Mutating an antibody Fv against a PepSY domain-containing protein

The target is a PepSY domain-containing protein from Rhodobacterales: MRLVTLMLAIPALASPAVAHDRCTVPQDQRRPANELRAELKAKGWTVGKIELEEGCYEVRGEDQTGLSVEVLFDPASFQEIGRDD

The starting Fv, with VH and VL each numbered sequentially: VH: QVQLVQSGAEVKKPGSSVKVSCKASGGSLYNLRTSWVRQAPGQGLEWMGGIIRVIGDENYAQKFQGRVTITADESSAYMELSSLRSEDTAVYYCATSGGNSKYPGMAYWGQGTLVTVSS VL: DIQMTQSPSTLSASVGDRVTITCRASQNVRNYVAWYQQKPGKAPNLLIYKASNLHTGVPSRFSGSGSGTEFTLTISSLQPDDLATYYCQQDQLPDTFGQGTKVEVK

Backbone model:
């Protein structure tokens, strides 16, 4: 007689994404935006306002070439998601 | 909507510090950018710094870097200014973005706190 | 820092006049400009956010326009209640305000 162990899959506790959100990182997994600010500054950016937009960190500022930009970053990996011009 | 009530007027001596409080009702400050703006008598508005707790970001104007500390919890924000001088005599305002507004702007303002620095 | 330069510094106009206040940014701020009204002895009130959006409860005689480096606040028909100082502000951190425009009603 073999006992079949029923493994209950515990659903991930991640918050459900809004249908149009481009970033789905749960709040407790986000890195502080001040860390993103420091990373971009080290790459030569002038960093202005950072806000939460579509679940991403939206950074306003100037990139390393001095171009005025509005860029979305993943709030955990800090990978660039997209740009608004 | 969010209503902001600030602590009372203060008279301070040069070299001391002041801490102004800003209590929110009708909403939480956690998700809002809270800014501190001052206005010297007869002068314009001057941004000092701001904080948004939900993303862990705080910023200060270069002029105040090293002298100002801004903190916030869910119900209150605080601004502490150290090494006071007579030119720091001003009305100090707290202000937040709108809780229901998608777009920025300082939609809600406290009543202001007069800080007088004199010998 | 981004400098915001308002003109004029003081303006006197009659009830019913069209009033225009300008604000110039020292560098491109896209449309991230707000306008505030401050009456004597009171905290500022938001009028316009994101260059052209009328804040809730603000009379429709107020409007904003512009992008990049040049912005305007217009009062289509000045009322006695519009006696105030008006400030523009850019919010690309560090935030900066214009020096203000005092509007006097004749």
């Amino acid at each position: 007689m073999r006992l079949v162990t029923l493994m209950l899959a515990i659903p991930a506790l991640a918050s459900p994404a809004v249908a149009h959100d481009r970033c789905t990182v749960p709040q407790d997994q986000r890195r502080p935006a001040n860390e993103l600010r420091a990373e971009l500054k080290a790459k030569g950016w002038t960093v202005g306002k950072i806000e939460l937009e579509e679940g991403c960190y939206e950074v306003r500022g100037e990139d390393q070439t001095g171009l005025s930009v509005e860029v979305l970053f993943d709030p955990a990996s800090f990978q660039e998601i997209g740009r608004d011009d | 909507q969010v209503q902001l009530v600030q602590s009372g007027a203060e008279v301070k001596k040069p070299g001391s510090s002041v801490k102004v409080s800003c209590k929110a009702s009708g909403g939480s400050l956690y998700n809002l950018r809270t800014s501190w703006v001052r206005q010297a008598p007869g002068q314009g508005l001057e941004w000092m710094g701001g904080i948004i707790r939900v993303i862990g970001d705080e910023n200060y104007a270069q002029k105040f870097q090293g002298r100002v500390t801004i903190t916030a919890d869910e119900s209150s924000a605080y601004m502490e200014l150290s090494s006071l001088r007579s030119e720091d005599t001003a009305v100090y305002y707290c202000a937040t973005s709108g809780g229901n507004s998608k777009y920025p702007g300082m939609a809600y303002w406290g009543q202001g706190t007069l800080v007088t620095v004199s010998s | 820092d981004i400098q915001m330069t308002q003109s004029p510094s003081t303006l006197s106009a009659s009830v019913g006049d069209r009033v225009t206040i300008t604000c110039r940014a020292s560098q491109n701020v896209r449309n991230y400009v707000a306008w505030y009204q401050q009456k004597p002895g009171k905290a500022p009130n938001l009028l316009i956010y994101k260059a052209s959006n009328l804040h809730t409860g603000v009379p429709s005689r107020f409007s904003g326009s512009g992008s990049g480096t040049e912005f305007t606040l217009t009062i289509s028909s000045l009322q006695p209640d519009d006696l105030a100082t008006y400030y523009c502000q850019q919010d690309q951190l560090p935030d900066t305000f214009g020096q203000g425009t005092k509007v006097e009603v004749k």

All structures here are computer models, and the effects on binding are predicted from them rather than measured.

Q: How does VH G56R, in CDR-H2, compare with the starting design?

A: It comes out ahead in the prediction and is carried forward. Arg56 keeps the glycine's backbone hydrogen bond with target Asn34, while its side chain rests on target Pro32 and hydrogen-bonds to the backbone of target Arg30. Reaching this loop probably accounts for the gain.

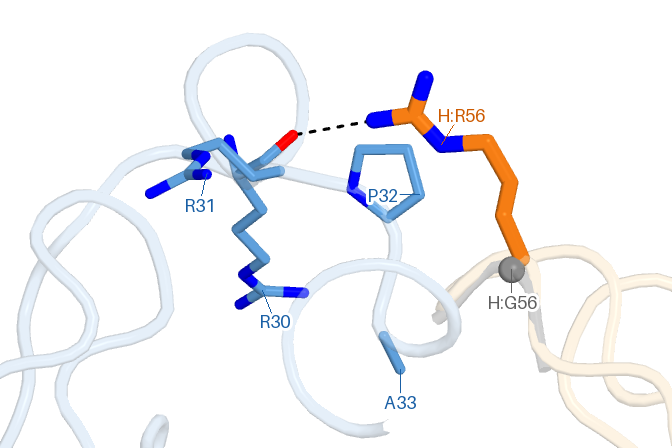
VH G56R near target Arg30 to Ala33, with the old residue gray, the new one orange and the target blue. Only one of the repeated predictions is pictured each time, with dashes for its possible hydrogen bonds; the description keeps to bonds found in a majority of the models.

Q: What happens with VH P104I/VL Y32R?

A: The candidate falls behind the best design so far. In CDR-H3, Ile104 loses the proline's faint contact with target Lys49. In CDR-L1, Tyr32 lies against target Arg60 and hydrogen-bonds to target Glu70. Arginine instead forms a salt bridge with target Glu51 but brings its positive charge near Arg60, which may cost more than the bridge returns.

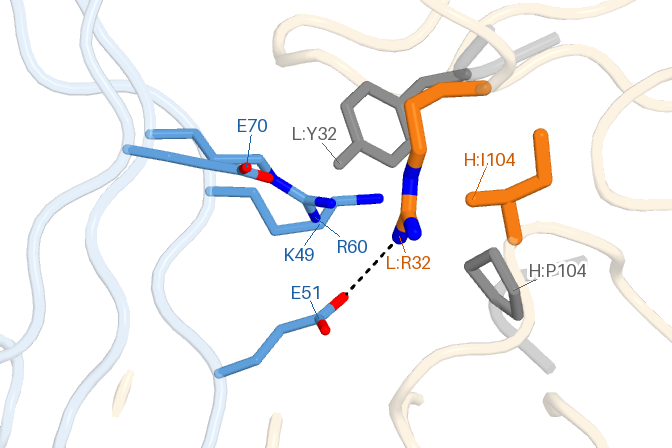
VH P104I/VL Y32R with target Lys49, Glu51, Arg60 and Glu70.

Q: How does VH E58I/VL Y32W fare?

A: It comes out ahead, and both mutations are kept. VH residue 58 bonds to target Asn34 through its backbone with either side chain. VL Trp32 still lies against target Arg60, though this model lacks the tyrosine's bond to target Glu70. A broader aromatic ring may suit the arginine's flat, charged group, but neither mutation is tested alone.

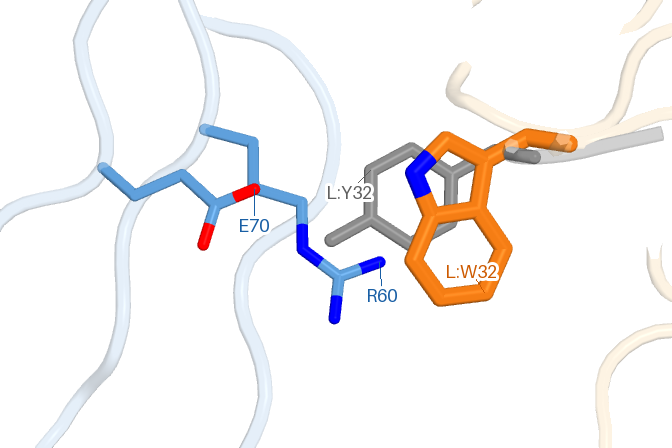
VL Y32W beside target Arg60 and Glu70.

Q: What does VL L93I do in CDR-L3?

A: The prediction is about level, so leucine stays. Leu93 contacts target Gly48 and Lys49, whereas its isomer reaches only Lys49. The Gly48 contact appears to matter little.

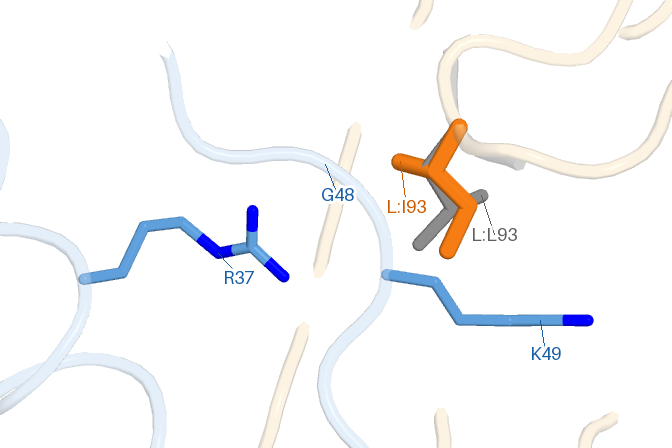
VL L93I with target Arg37, Gly48 and Lys49.

Q: Where does VH I55R/VL W32Y land?

A: It lands far behind, and the model cannot place the Fv reliably. VH Ile55 normally nestles among target Ala33, Ile50, Glu51, Leu52 and Tyr57, a largely nonpolar patch that probably takes a charged side chain poorly. Removing the VL tryptophan from target Arg60 may also contribute.

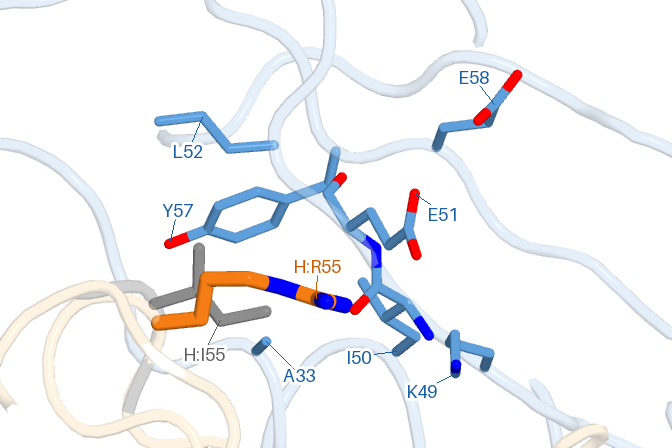
VH I55R laid onto the earlier design's pose, near target Ala33, Ile50, Leu52 and Tyr57.

Q: What comes of VH V54E/I58E, both in CDR-H2?

A: The pair comes out about even and is not kept. Val54 only grazes target Gln27 and Leu52, and glutamate merely adds a faint contact with target Arg30. Glu58 retains the backbone bond to target Asn34. That this reversion is tolerated hints that VL Trp32 supplies the earlier gain.

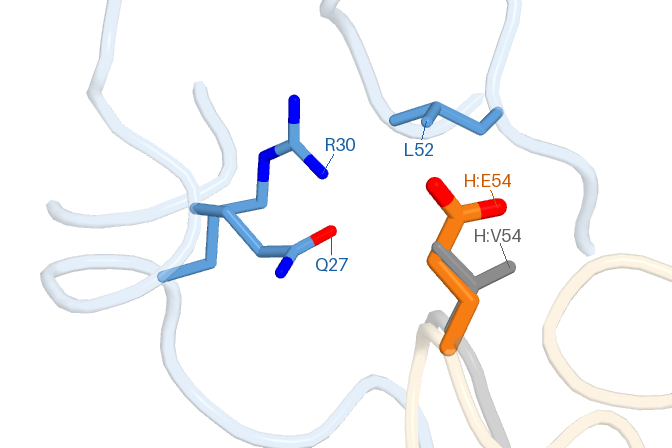
VH V54E near target Gln27, Arg30 and Leu52.

Q: How does VH D57N/VL R30Y compare with the best design so far?

A: It comes out far behind, with no dependable model of the complex. Before mutation, VH Asp57 touches target Ala33, hydrogen-bonds to Asn34 and forms a salt bridge with Arg37, while VL Arg30 pairs with target Glu70. Neutral replacements cannot make either bridge, a plausible cause that cannot be split between the two sites.

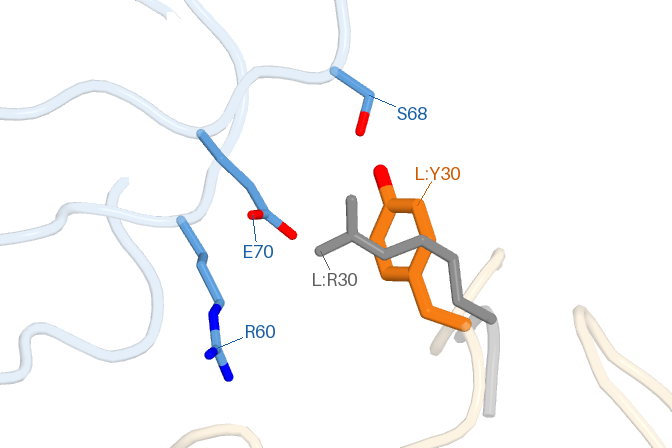
VL R30Y laid onto the earlier design's pose, with target Arg60, Ser68 and Glu70.

Q: What is the effect of VH I55W?

A: The candidate ends up behind. Tryptophan contacts the same five target residues as isoleucine, and new backbone bonds form to target Asn34 and Leu52. However, VH Tyr30 loses its hold on target Gln27, and VH Arg56 its bond to target Arg30. The bulky ring seems to fit at the expense of nearby contacts.

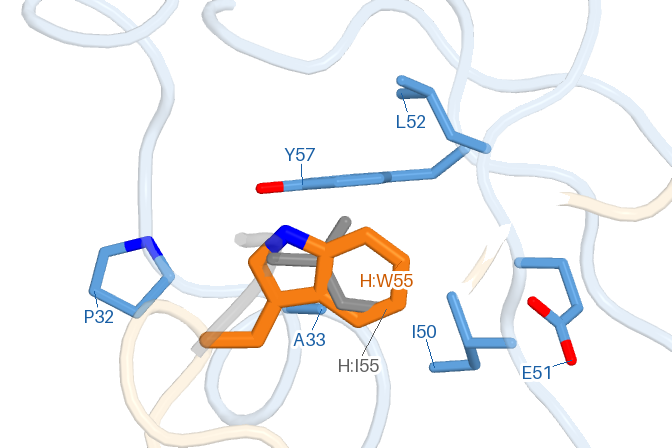
VH I55W among target Ala33, Ile50, Glu51, Leu52 and Tyr57.

Q: How does VH V54L/VL Q92H turn out?

A: It moves ahead and becomes the best design so far. VH Leu54 stays as peripheral as the valine. In CDR-L3, Gln92 only skims the target, but His92 settles against target Arg60 and Gly61 and hydrogen-bonds to Ser68 and the backbones of Gly61 and Val69. VH Ser101 and VL Gln27 also gain bonds, to target Glu53 and Glu62 respectively, though some packing is lost elsewhere. Histidine, whose ring can both pack and bond, is the likelier contributor but is not tested alone.

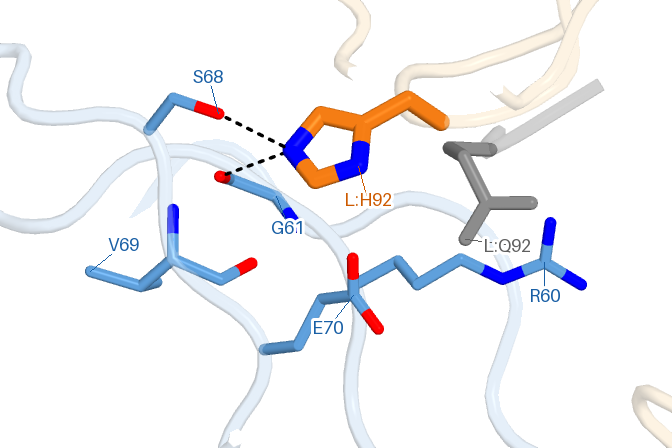
VL Q92H with target Arg60, Gly61, Ser68 and Val69, the old binder laid onto the new pose.

Q: What does VH N59F do in CDR-H2?

A: It comes out roughly level, and asparagine remains. Both side chains lean on target Arg37. The ring also reaches target Gly48, with no evident benefit.

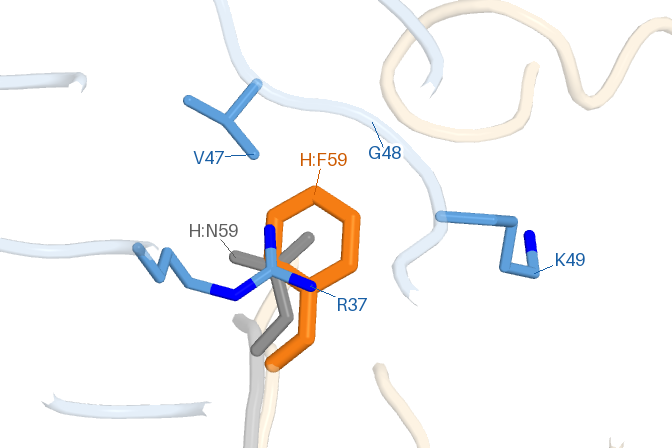
VH N59F near target Arg37, Val47, Gly48 and Lys49.

Q: What follows from VL R30N/D91G?

A: The candidate drops far behind, and the Fv shifts on the target. By now VL Arg30 hydrogen-bonds to target Ser68 and Asp84, lies along Val69 and pairs with Glu70; the shorter asparagine hardly reaches Ser68. VL Asp91 touches target Lys49 and forms a salt bridge with Arg60, whereas glycine makes no lasting contact. Losing both charge pairs probably unseats VL, and VH Arg33 and Arg56 lose contacts too.

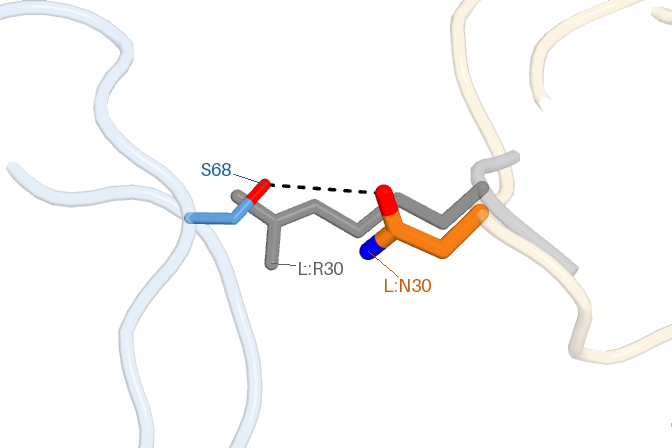
VL R30N beside target Ser68, the old binder laid onto the new pose.

Q: How does VH I55Q/VL D95Y fare?

A: It finishes far behind, without a trustworthy pose. Glutamine offers a polar amide to the patch that VH Ile55 fills, and tyrosine cannot replace the salt bridge from VL Asp95 to target Lys49. Either or both could be responsible.

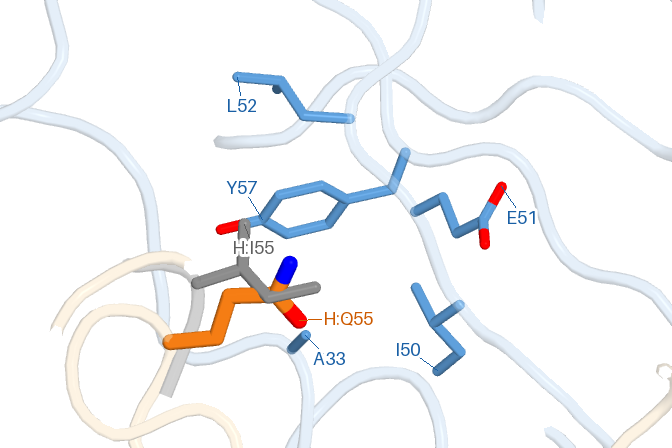
VH I55Q laid onto the earlier design's pose, near target Ala33, Ile50 and Tyr57.

Q: What happens with VH R33Q, in CDR-H1?

A: The result is about a tie, so arginine stays. Glutamine still touches target Lys49 and removes a positive charge near target Arg37, but gives up a hydrogen bond to the backbone of target Ile50. These effects may cancel. Lys49 also switches its salt bridge from VL Asp95 to VL Asp91.

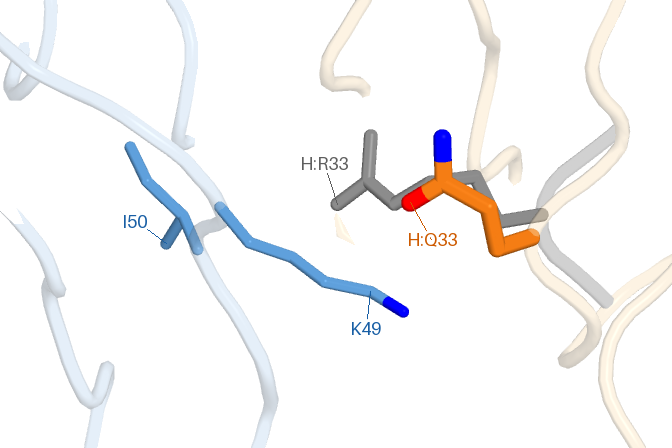
VH R33Q with target Lys49 and Ile50.

Q: Where does VH G99A/VL L93Y come out?

A: It is about level and is not adopted. In CDR-H3, alanine only brushes target Glu51 and Leu52, as glycine does. VL Tyr93 keeps the leucine's current contacts with target Thr46, Gly61 and Glu62 and adds a hydrogen bond to Glu62. VL Gln27 loses its own bond to that glutamate, so this may be just an exchange.

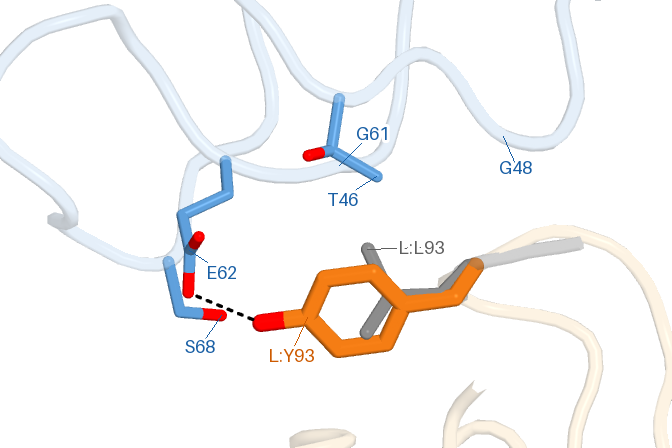
VL L93Y near target Thr46, Gly61 and Glu62.

Q: What is predicted for VH I55A/S101E?

A: The candidate comes out far behind. Ala55 keeps the backbone bond with target Ala33 but packs only against target Tyr57, and neighboring VH Arg56 and Asp57 lose bonds to target Asn34. Glu101 loses the serine's bonds to target Glu51 and Glu53, perhaps through charge repulsion. An underfilled patch and a misplaced acid are both plausible causes.

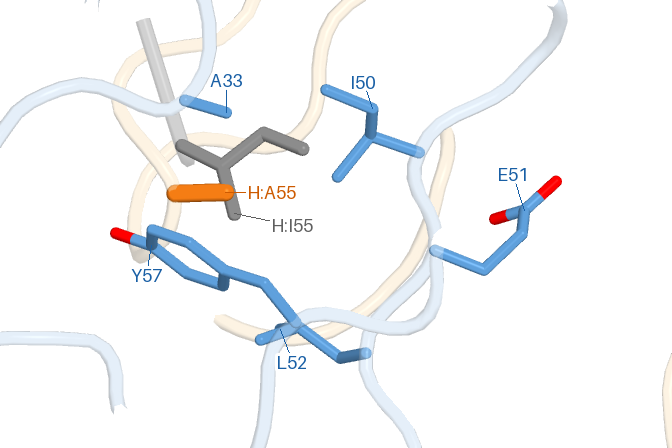
VH I55A among target Ala33, Ile50, Glu51, Leu52 and Tyr57.

Q: How does VH S101P/VL L93G compare?

A: It comes out about even and is set aside. Proline loses the serine's bonds to target Glu51 and Glu53, and glycine gives up the leucine's packing, although VL Pro94 picks up target Thr46. The contacts do not explain why so much loss is tolerated, but neither original side chain seems essential.

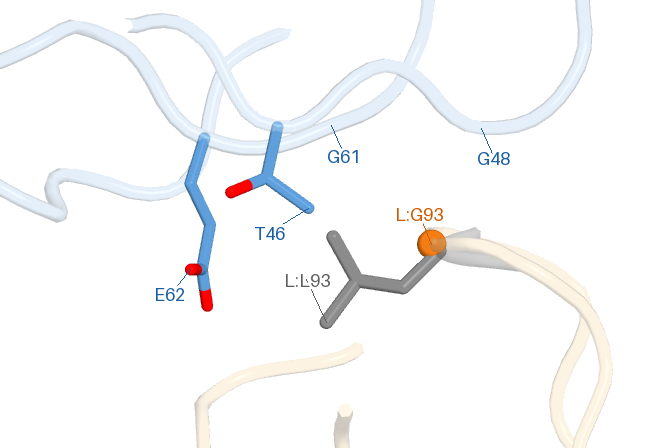
VL L93G with target Thr46, Gly48, Gly61 and Glu62.

Q: What does VH I55W/VL R30K do?

A: It falls far behind. VH Trp55 covers much the same patch as isoleucine, but VH Asp57 loses its bond to target Asn34. VL Lys30 still reaches target Val69, Glu70 and Asp84, yet lacks the Glu70 salt bridge and the bonds to Ser68. The drop exceeds that of I55W alone, suggesting that arginine's branched tip matters beyond its charge, though the two candidates have different parents.

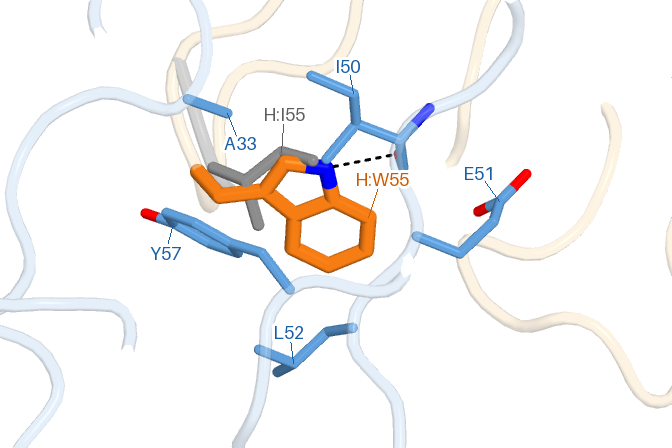
VH I55W with target Ala33, Ile50, Glu51, Leu52 and Tyr57.

The best design overall carries VH V54L/G56R/E58I and VL Y32W/Q92H. It comes out far ahead of the start in the prediction, with a confidently modelled interface.

Its sequence: VH: QVQLVQSGAEVKKPGSSVKVSCKASGGSLYNLRTSWVRQAPGQGLEWMGGIIRLIRDINYAQKFQGRVTITADESSAYMELSSLRSEDTAVYYCATSGGNSKYPGMAYWGQGTLVTVSS VL: DIQMTQSPSTLSASVGDRVTITCRASQNVRNWVAWYQQKPGKAPNLLIYKASNLHTGVPSRFSGSGSGTEFTLTISSLQPDDLATYYCQQDHLPDTFGQGTKVEVK

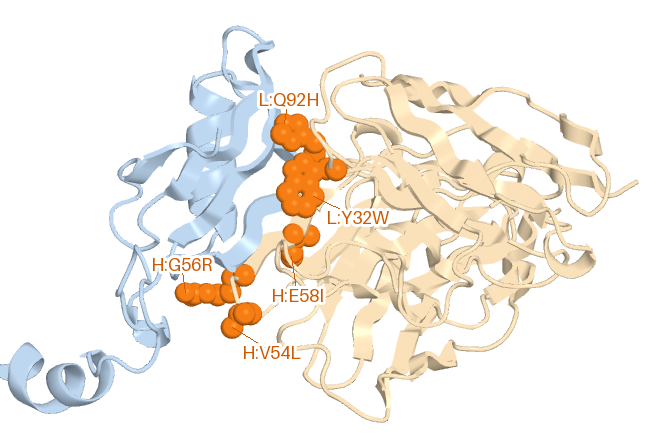
The final complex, with the target pale blue, the Fv pale orange and side chains that differ from the start as orange spheres.

On VH, the predictions favor a medium-sized hydrophobic side chain, isoleucine, at position 55 against target Ala33, Ile50 and Tyr57. Beside it they favor Arg56 reaching the target loop around Pro32, and probably an acidic Asp57 facing target Arg37.

On VL, where the evidence comes from paired mutations, they favor aromatic Trp32 and His92 around target Arg60, Arg30 opposite target Glu70, and Asp91 and Asp95 facing target Arg60 and Lys49. VH positions 33, 54, 58, 59 and 99 and VL position 93 appear tolerant of the substitutions tried.

The predictions argue against a charged, polar, tiny or very bulky residue at VH 55, a positive charge at VL 32, and neutralizing the salt bridges. Extra contacts offer little predicted benefit when they displace existing ones.